Shaping a minibinder for a Chromatiaceae PAS fold-4 domain protein

A glutamate in a loop of the target, a PAS fold-4 domain-containing protein from Chromatiaceae, meets four residues of the starting binder at once. Much of the remaining site consists of proline-rich loops. All structures and binding effects described here are computed rather than measured, and they may be mistaken.

Target sequence: MTEQADRPRCVHRINADGRISFVNDHWLAFASNNGYETSRTLVLGQALIDAISDEETQHIYAQLIERVCASGRAIRFGYRCDAPDRRRWMQMRMHRLPASEEIEFASELLHEEPRPPVALIHPPRPPSPPEDVLSMCSWCKAVLAEQSWVEIEQAVIKLRLFVADGMPRISHGICPDCKDRLLAGESTS

Starting minibinder, 89 residues: SPPPQVNKPVAYVMAVIPYLEKQAAEAGGGAEALNRKIERLKALLQELRALFLEKNELVASGRASREEIRRVKRRIREVAFEVYRVLAQ

The glutamate is target Glu37, and its partners are Arg49, Phe52, Leu53 and Asn56 on the binder's second helix. The first helix lies against target Pro84 and Pro117, the third reaches the region around target Pro123, and the N-terminal loop touches target Tyr61. Each variant is made from the best design so far, called the template, and compared with it. Mutations are always in the binder.

With alanine in place of Tyr12 and leucine in place of Phe81, predicted binding falls. In the template, Tyr12 on the first helix rests against target Pro117, Ile121, His122 and Pro123, while Phe81 on the third meets target Arg125 and Pro126. The variant cannot be placed reliably on the target. Lost aromatic surface is a plausible cause, but the two effects cannot be separated.

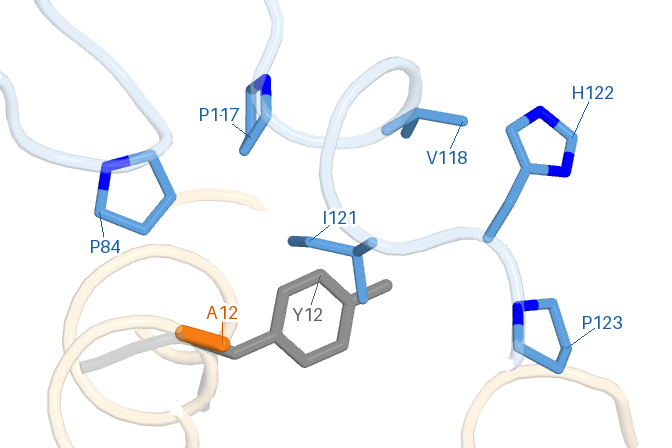
Alanine in place of Tyr12 near target Pro117, Ile121 and Pro123, with the old side chain gray, the new one orange and target residues blue. Only one of the repeated predictions is pictured each time, with dashes for its possible hydrogen bonds; some don't hold up in repeat predictions, and the text doesn't count them.

The predicted affinity conferred by isoleucine in place of Tyr12 roughly equals that of the template. Isoleucine only grazes target Pro84 and Ala119, but the binder shifts, bringing its Val16 and Tyr19 against target Leu120. These contacts may compensate for the missing ring. The template keeps tyrosine.

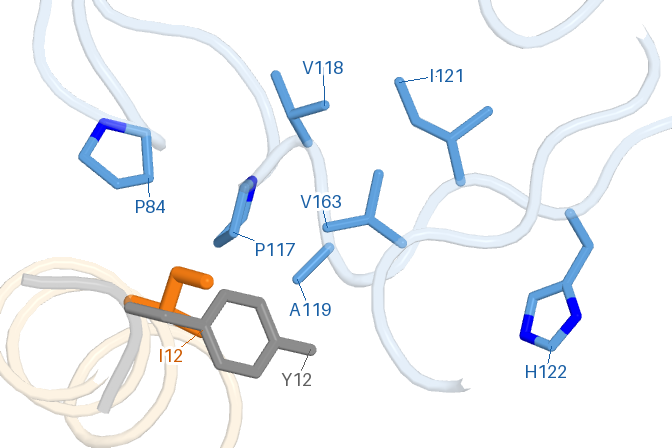
Isoleucine in place of Tyr12, with target Pro84, Pro117 and Ala119.

Isoleucine in place of Ala15 is expected to impair binding. This first-helix alanine fits against target Pro84, Asp85 and Pro117, and the variant yields no dependable model of the complex. A branched side chain is probably too bulky for the space.

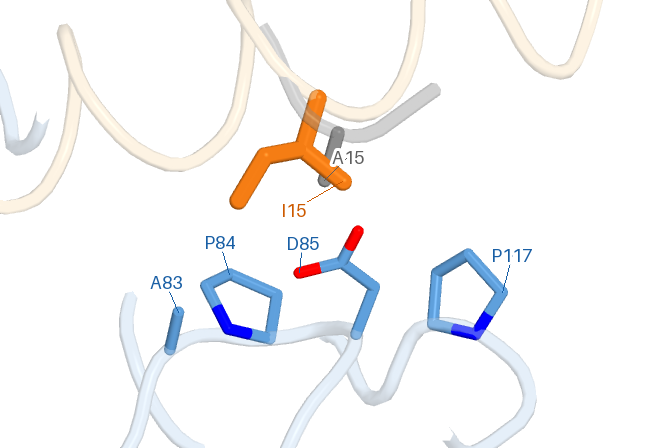
Isoleucine in place of Ala15, with target Pro84, Asp85 and Pro117.

The binder with tyrosine in place of Asn7 and arginine in place of Pro18 is predicted to bind more avidly than the template. Neither original residue has a steady partner. In a shifted pose, Tyr7 in the N-terminal loop lies against target Val118, Ile152, Met167 and Ile170, and Arg18 on the first helix forms a salt bridge with target Asp85. Either the hydrophobic contact or the charge pair could account for the gain. Both mutations enter the template.

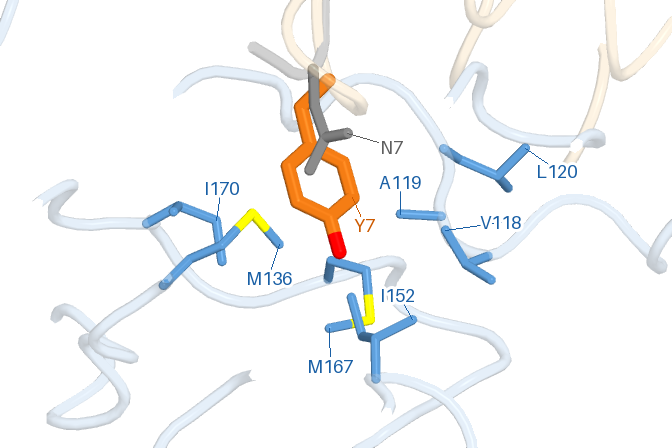
Tyrosine in place of Asn7, with target Val118, Ile152, Met167 and Ile170.

The mutant with tryptophan in place of Lys8 is predicted to be strongly affinity-enhancing. Lysine, at the start of the first helix, touches target Tyr36, whereas tryptophan covers target Asp82, Ala83 and Pro84. The binder also resettles, its Pro3 meeting target His12 and Leu48. A broad indole ring likely suits the alanine and proline surface better than a flexible, charged chain does. Trp8 is carried forward.

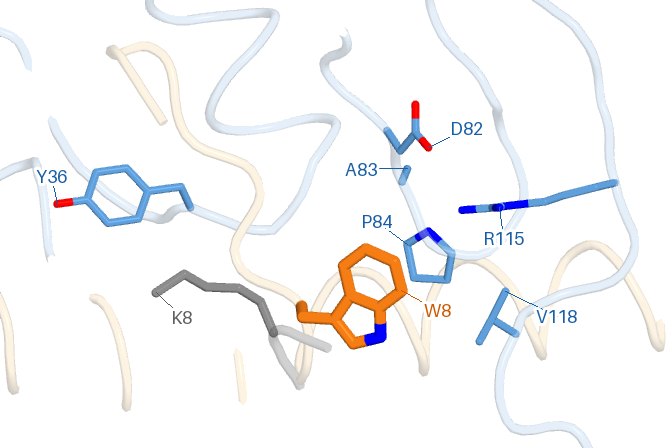
Tryptophan in place of Lys8, with target Tyr36, Asp82, Ala83 and Pro84.

With alanine in place of Val6 and phenylalanine in place of Leu53, computed binding falls sharply. Valine in the N-terminal loop sits against target Asn34 and Ala83; alanine scarcely reaches the surface, and binder Pro3 and Pro4 lose contacts too. Phe53 keeps target Glu37 and adds Thr38 and Leu42. The loosened loop is the likelier cause, although this variant isolates neither mutation.

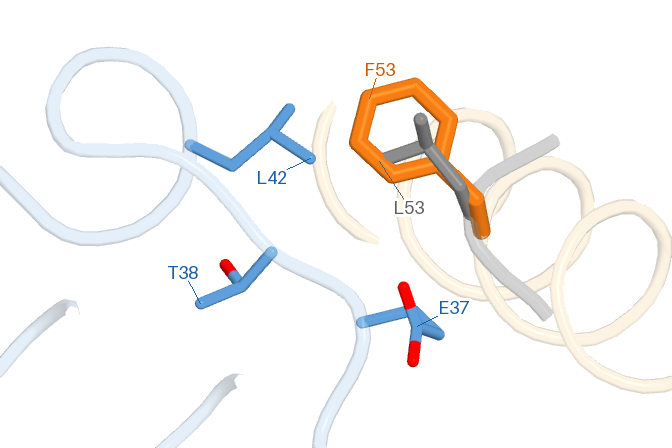
Phenylalanine in place of Leu53, with target Glu37, Thr38 and Leu42.

The modelled affinity conferred by glutamate in place of Tyr12 trails far behind that of the template. Here tyrosine spans target Pro84, Pro117, Val118 and Ala119, of which glutamate retains only Pro84. The binder moves, and its Pro2 and Pro3 lose their partners. This nonpolar patch appears to accommodate a charge poorly, whereas the hydrophobic isoleucine is tolerated in the starting design.

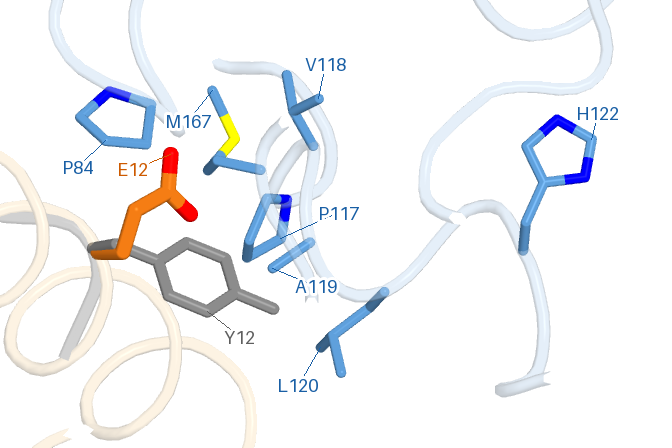
Glutamate in place of Tyr12, with target Pro84, Pro117, Val118 and Ala119.

Arginine in place of Glu57 is expected to make little difference to binding. Both side chains lean from the second helix onto target Leu42, presumably through their methylene groups, which would explain why the sign of the charge hardly matters. The template keeps glutamate.

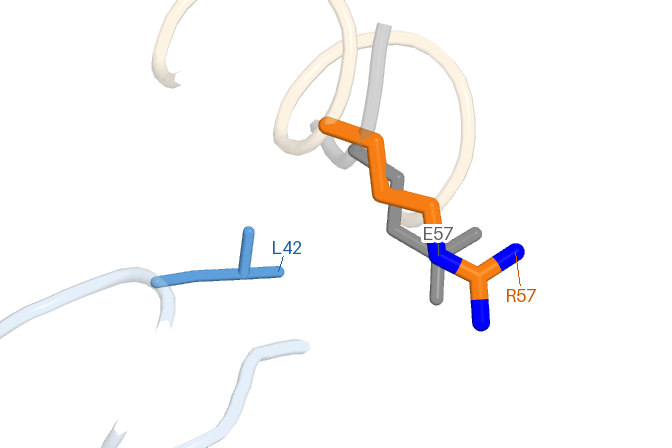
Arginine in place of Glu57, with target Leu42.

The binder with proline in place of Leu53 is predicted to bind much less avidly than the template. Proline still touches target Glu37, but binder Asn56 loses its hydrogen bond to that residue's backbone, and binder Arg49 no longer packs against it. Lacking an amide hydrogen, proline probably distorts the helix that aligns these side chains.

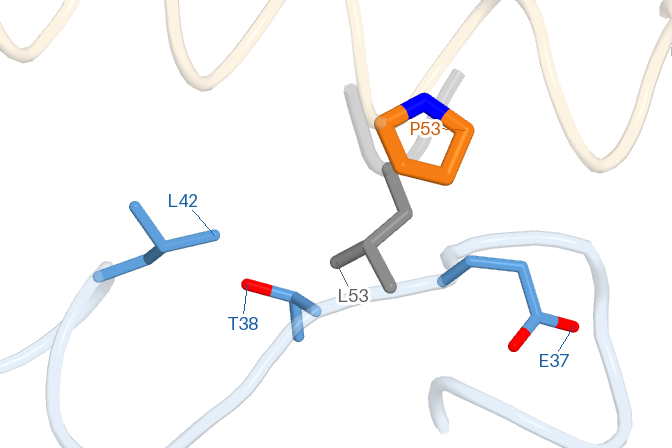
Proline in place of Leu53, with target Glu37, Thr38 and Leu42.

The mutant with glycine in place of Ala15 and alanine in place of Glu57 is predicted to be affinity-reducing. Position 15 now only brushes target Asp85 and Pro117, and position 57 all but leaves target Leu42. Either loss may matter, and glycine may also destabilize the first helix.

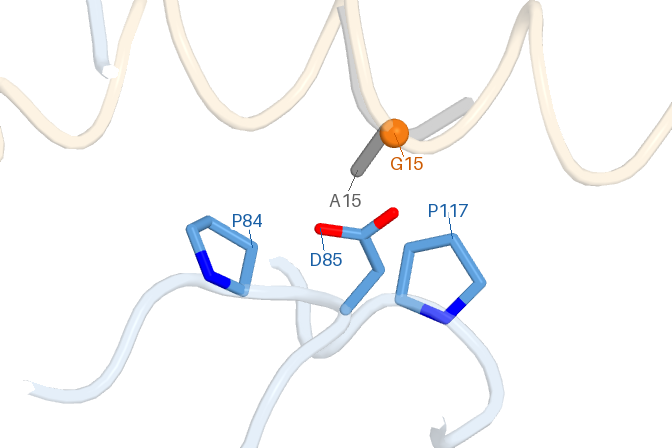
Glycine in place of Ala15, with target Pro84, Asp85 and Pro117.

With tryptophan in place of Arg49, predicted binding drops steeply. Arginine makes a hydrogen bond to target Ser32 and a salt bridge to target Glu37. No trustworthy pose emerges for the variant, but a rigid, neutral indole cannot supply the charge pair and may crowd the site.

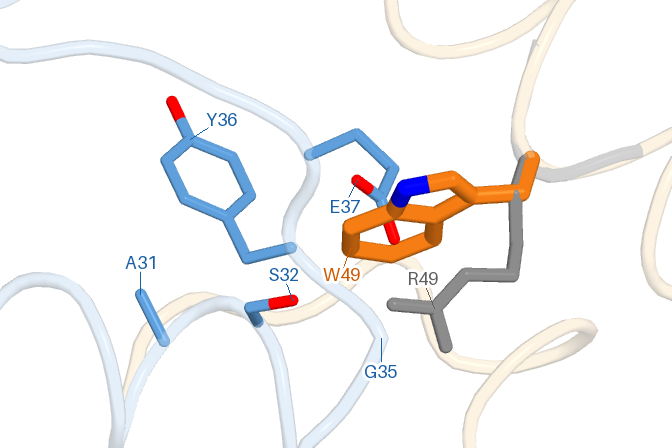
Tryptophan in place of Arg49, with the variant laid onto the template's pose beside target Ser32 and Glu37.

The computed affinity conferred by serine in place of Val6 trails that of the template. Serine gives up valine's contacts with target Asn34 and Ala83 and finds no lasting replacement. The pose changes, and binder Pro2 and Pro3 come away from their partners, suggesting that valine's nonpolar branches hold the loop down.

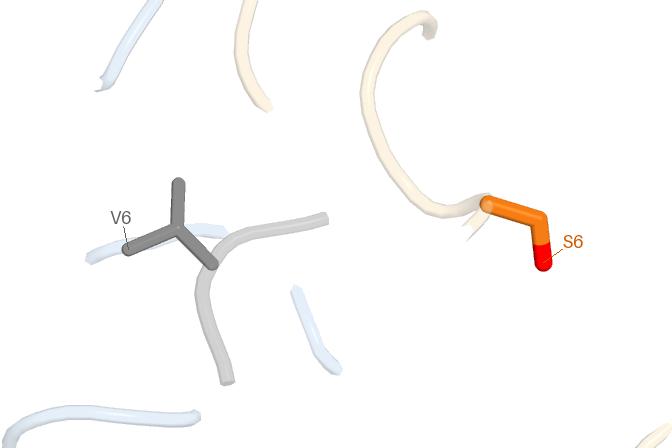
Serine in place of Val6, with the old binder laid onto the new pose and no target residue near enough to draw.

Leucine in place of Val6, together with phenylalanine in place of Val16, is expected to impair binding severely. Phe16 on the first helix makes fuller contact with target Pro117. Leu6, however, meets target Tyr36 instead of Asn34 and Ala83, and the displaced binder loses contacts through its Pro2 and Pro3. Shape may matter at position 6 as well as hydrophobicity, though Phe16 could share the blame.

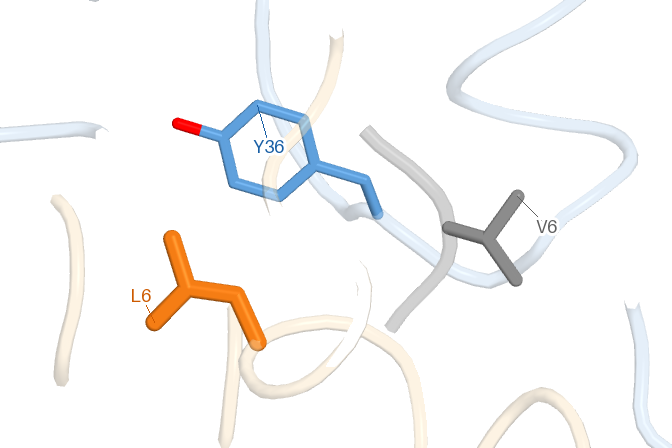
Leucine in place of Val6, with the old binder laid onto the new pose beside target Tyr36.

The binder with asparagine in place of Arg49 is predicted to bind less avidly than the template. Asparagine still touches target Glu37, but the salt bridge and the hydrogen bond to target Ser32 disappear. Binder Leu53 and Asn56 also lose their hold on Glu37. As with tryptophan, the likely deficit is arginine's combination of reach and positive charge.

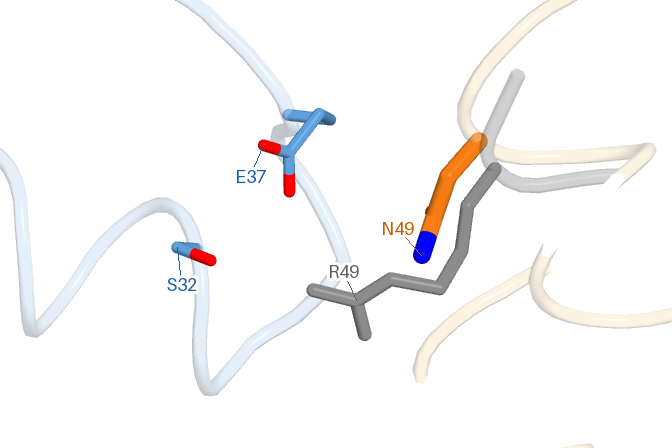
Asparagine in place of Arg49, with target Ser32 and Glu37.

The mutant with phenylalanine in place of Pro2 is predicted to be affinity-enhancing. Proline touches only target Tyr61, while phenylalanine reaches an aromatic cluster of target Tyr61, Phe77, Tyr79 and Trp139. The backbone of binder Ser1 also gains hydrogen bonds to target Ser53 and Ser138. Ring packing and these bonds probably secure the end of the chain together. Phe2 joins the template.

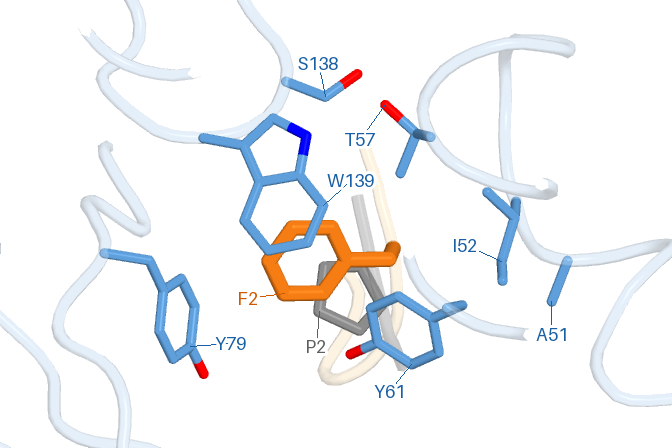
Phenylalanine in place of Pro2, with target Tyr61, Tyr79 and Trp139.

With aspartate in place of Gln5 and methionine in place of Tyr12, modelled binding falls. Glutamine in the N-terminal loop rests on target Tyr36, whereas aspartate merely skims target His172. Methionine exchanges target Pro117 and Ile121 for Phe162 and Met167. With gains and losses elsewhere too, the contacts do not show which mutation is responsible.

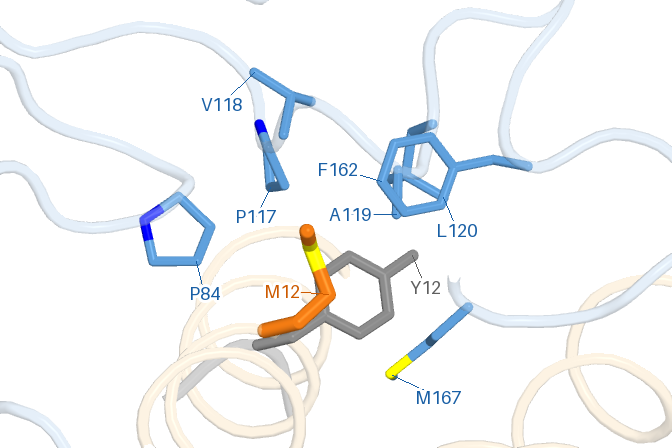
Methionine in place of Tyr12, with target Pro84, Pro117, Phe162 and Met167.

The predicted affinity conferred by glycine in place of Val6 falls far short of the template's. Valine now nestles among target Phe30, Asn34 and Ala83, and glycine keeps none of these contacts. Binder Ser1 loses its hydrogen bonds as well, which again suggests that position 6 anchors the residues before it.

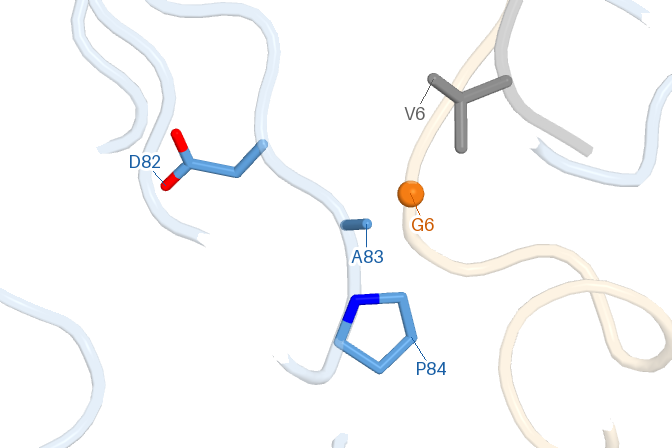
Glycine in place of Val6, with the old binder laid onto the new pose beside target Asp82, Ala83 and Pro84.

Histidine in place of Ala11, combined with leucine in place of Tyr12, is expected to impair binding greatly. In the template, Ala11 on the first helix sits against target Asn34 and Pro84, and Tyr12 bridges target Pro84 and the loop from Pro117 to Ile121. The variant has no reliable pose. Since isoleucine is tolerated at position 12 in the starting design, crowding by histidine is a reasonable but unproven explanation.

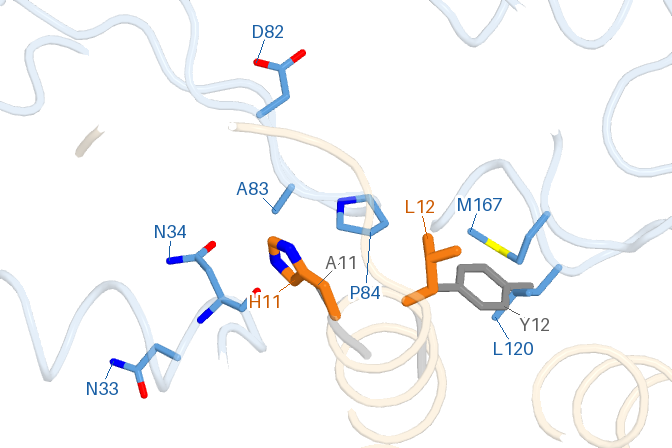
Histidine in place of Ala11 and leucine in place of Tyr12, with target Asn34, Ala83, Pro84 and Leu120.

The best design overall carries Phe2, Tyr7, Trp8 and Arg18, and it is predicted to bind far better than the starting design, with a confidently modelled interface. Its Tyr7 has by now changed partners, lying against target Gly35 and Tyr36 and forming a backbone hydrogen bond with target Asn34.

Final sequence: SFPPQVYWPVAYVMAVIRYLEKQAAEAGGGAEALNRKIERLKALLQELRALFLEKNELVASGRASREEIRRVKRRIREVAFEVYRVLAQ

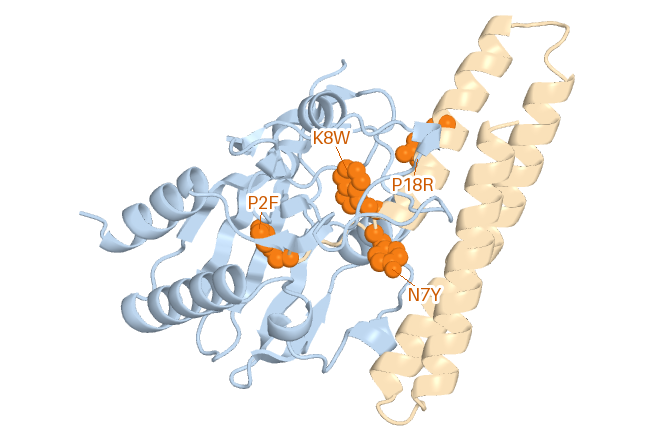
The whole final complex, with the target pale blue, the binder pale orange and side chains that differ from the start as orange spheres.

Against this target, the predictions favor a binder with a well-anchored N-terminal segment: phenylalanine at position 2 for the aromatic cluster, valine at 6, and tryptophan at 8 over target Ala83 and Pro84. Tyrosine at 7 and arginine at 18, the latter opposite target Asp85, are favored as a pair. Position 12 suits a sizeable, largely nonpolar side chain such as tyrosine, while alanine suits 15 and, less certainly, 11. Target Glu37 is best served by arginine at 49 on an undistorted helix, and position 57 accepts either charge. The predictions argue against shrinking Val6, placing a negative charge at 12, adding bulk at 15, removing the charge at 49, or putting proline at 53.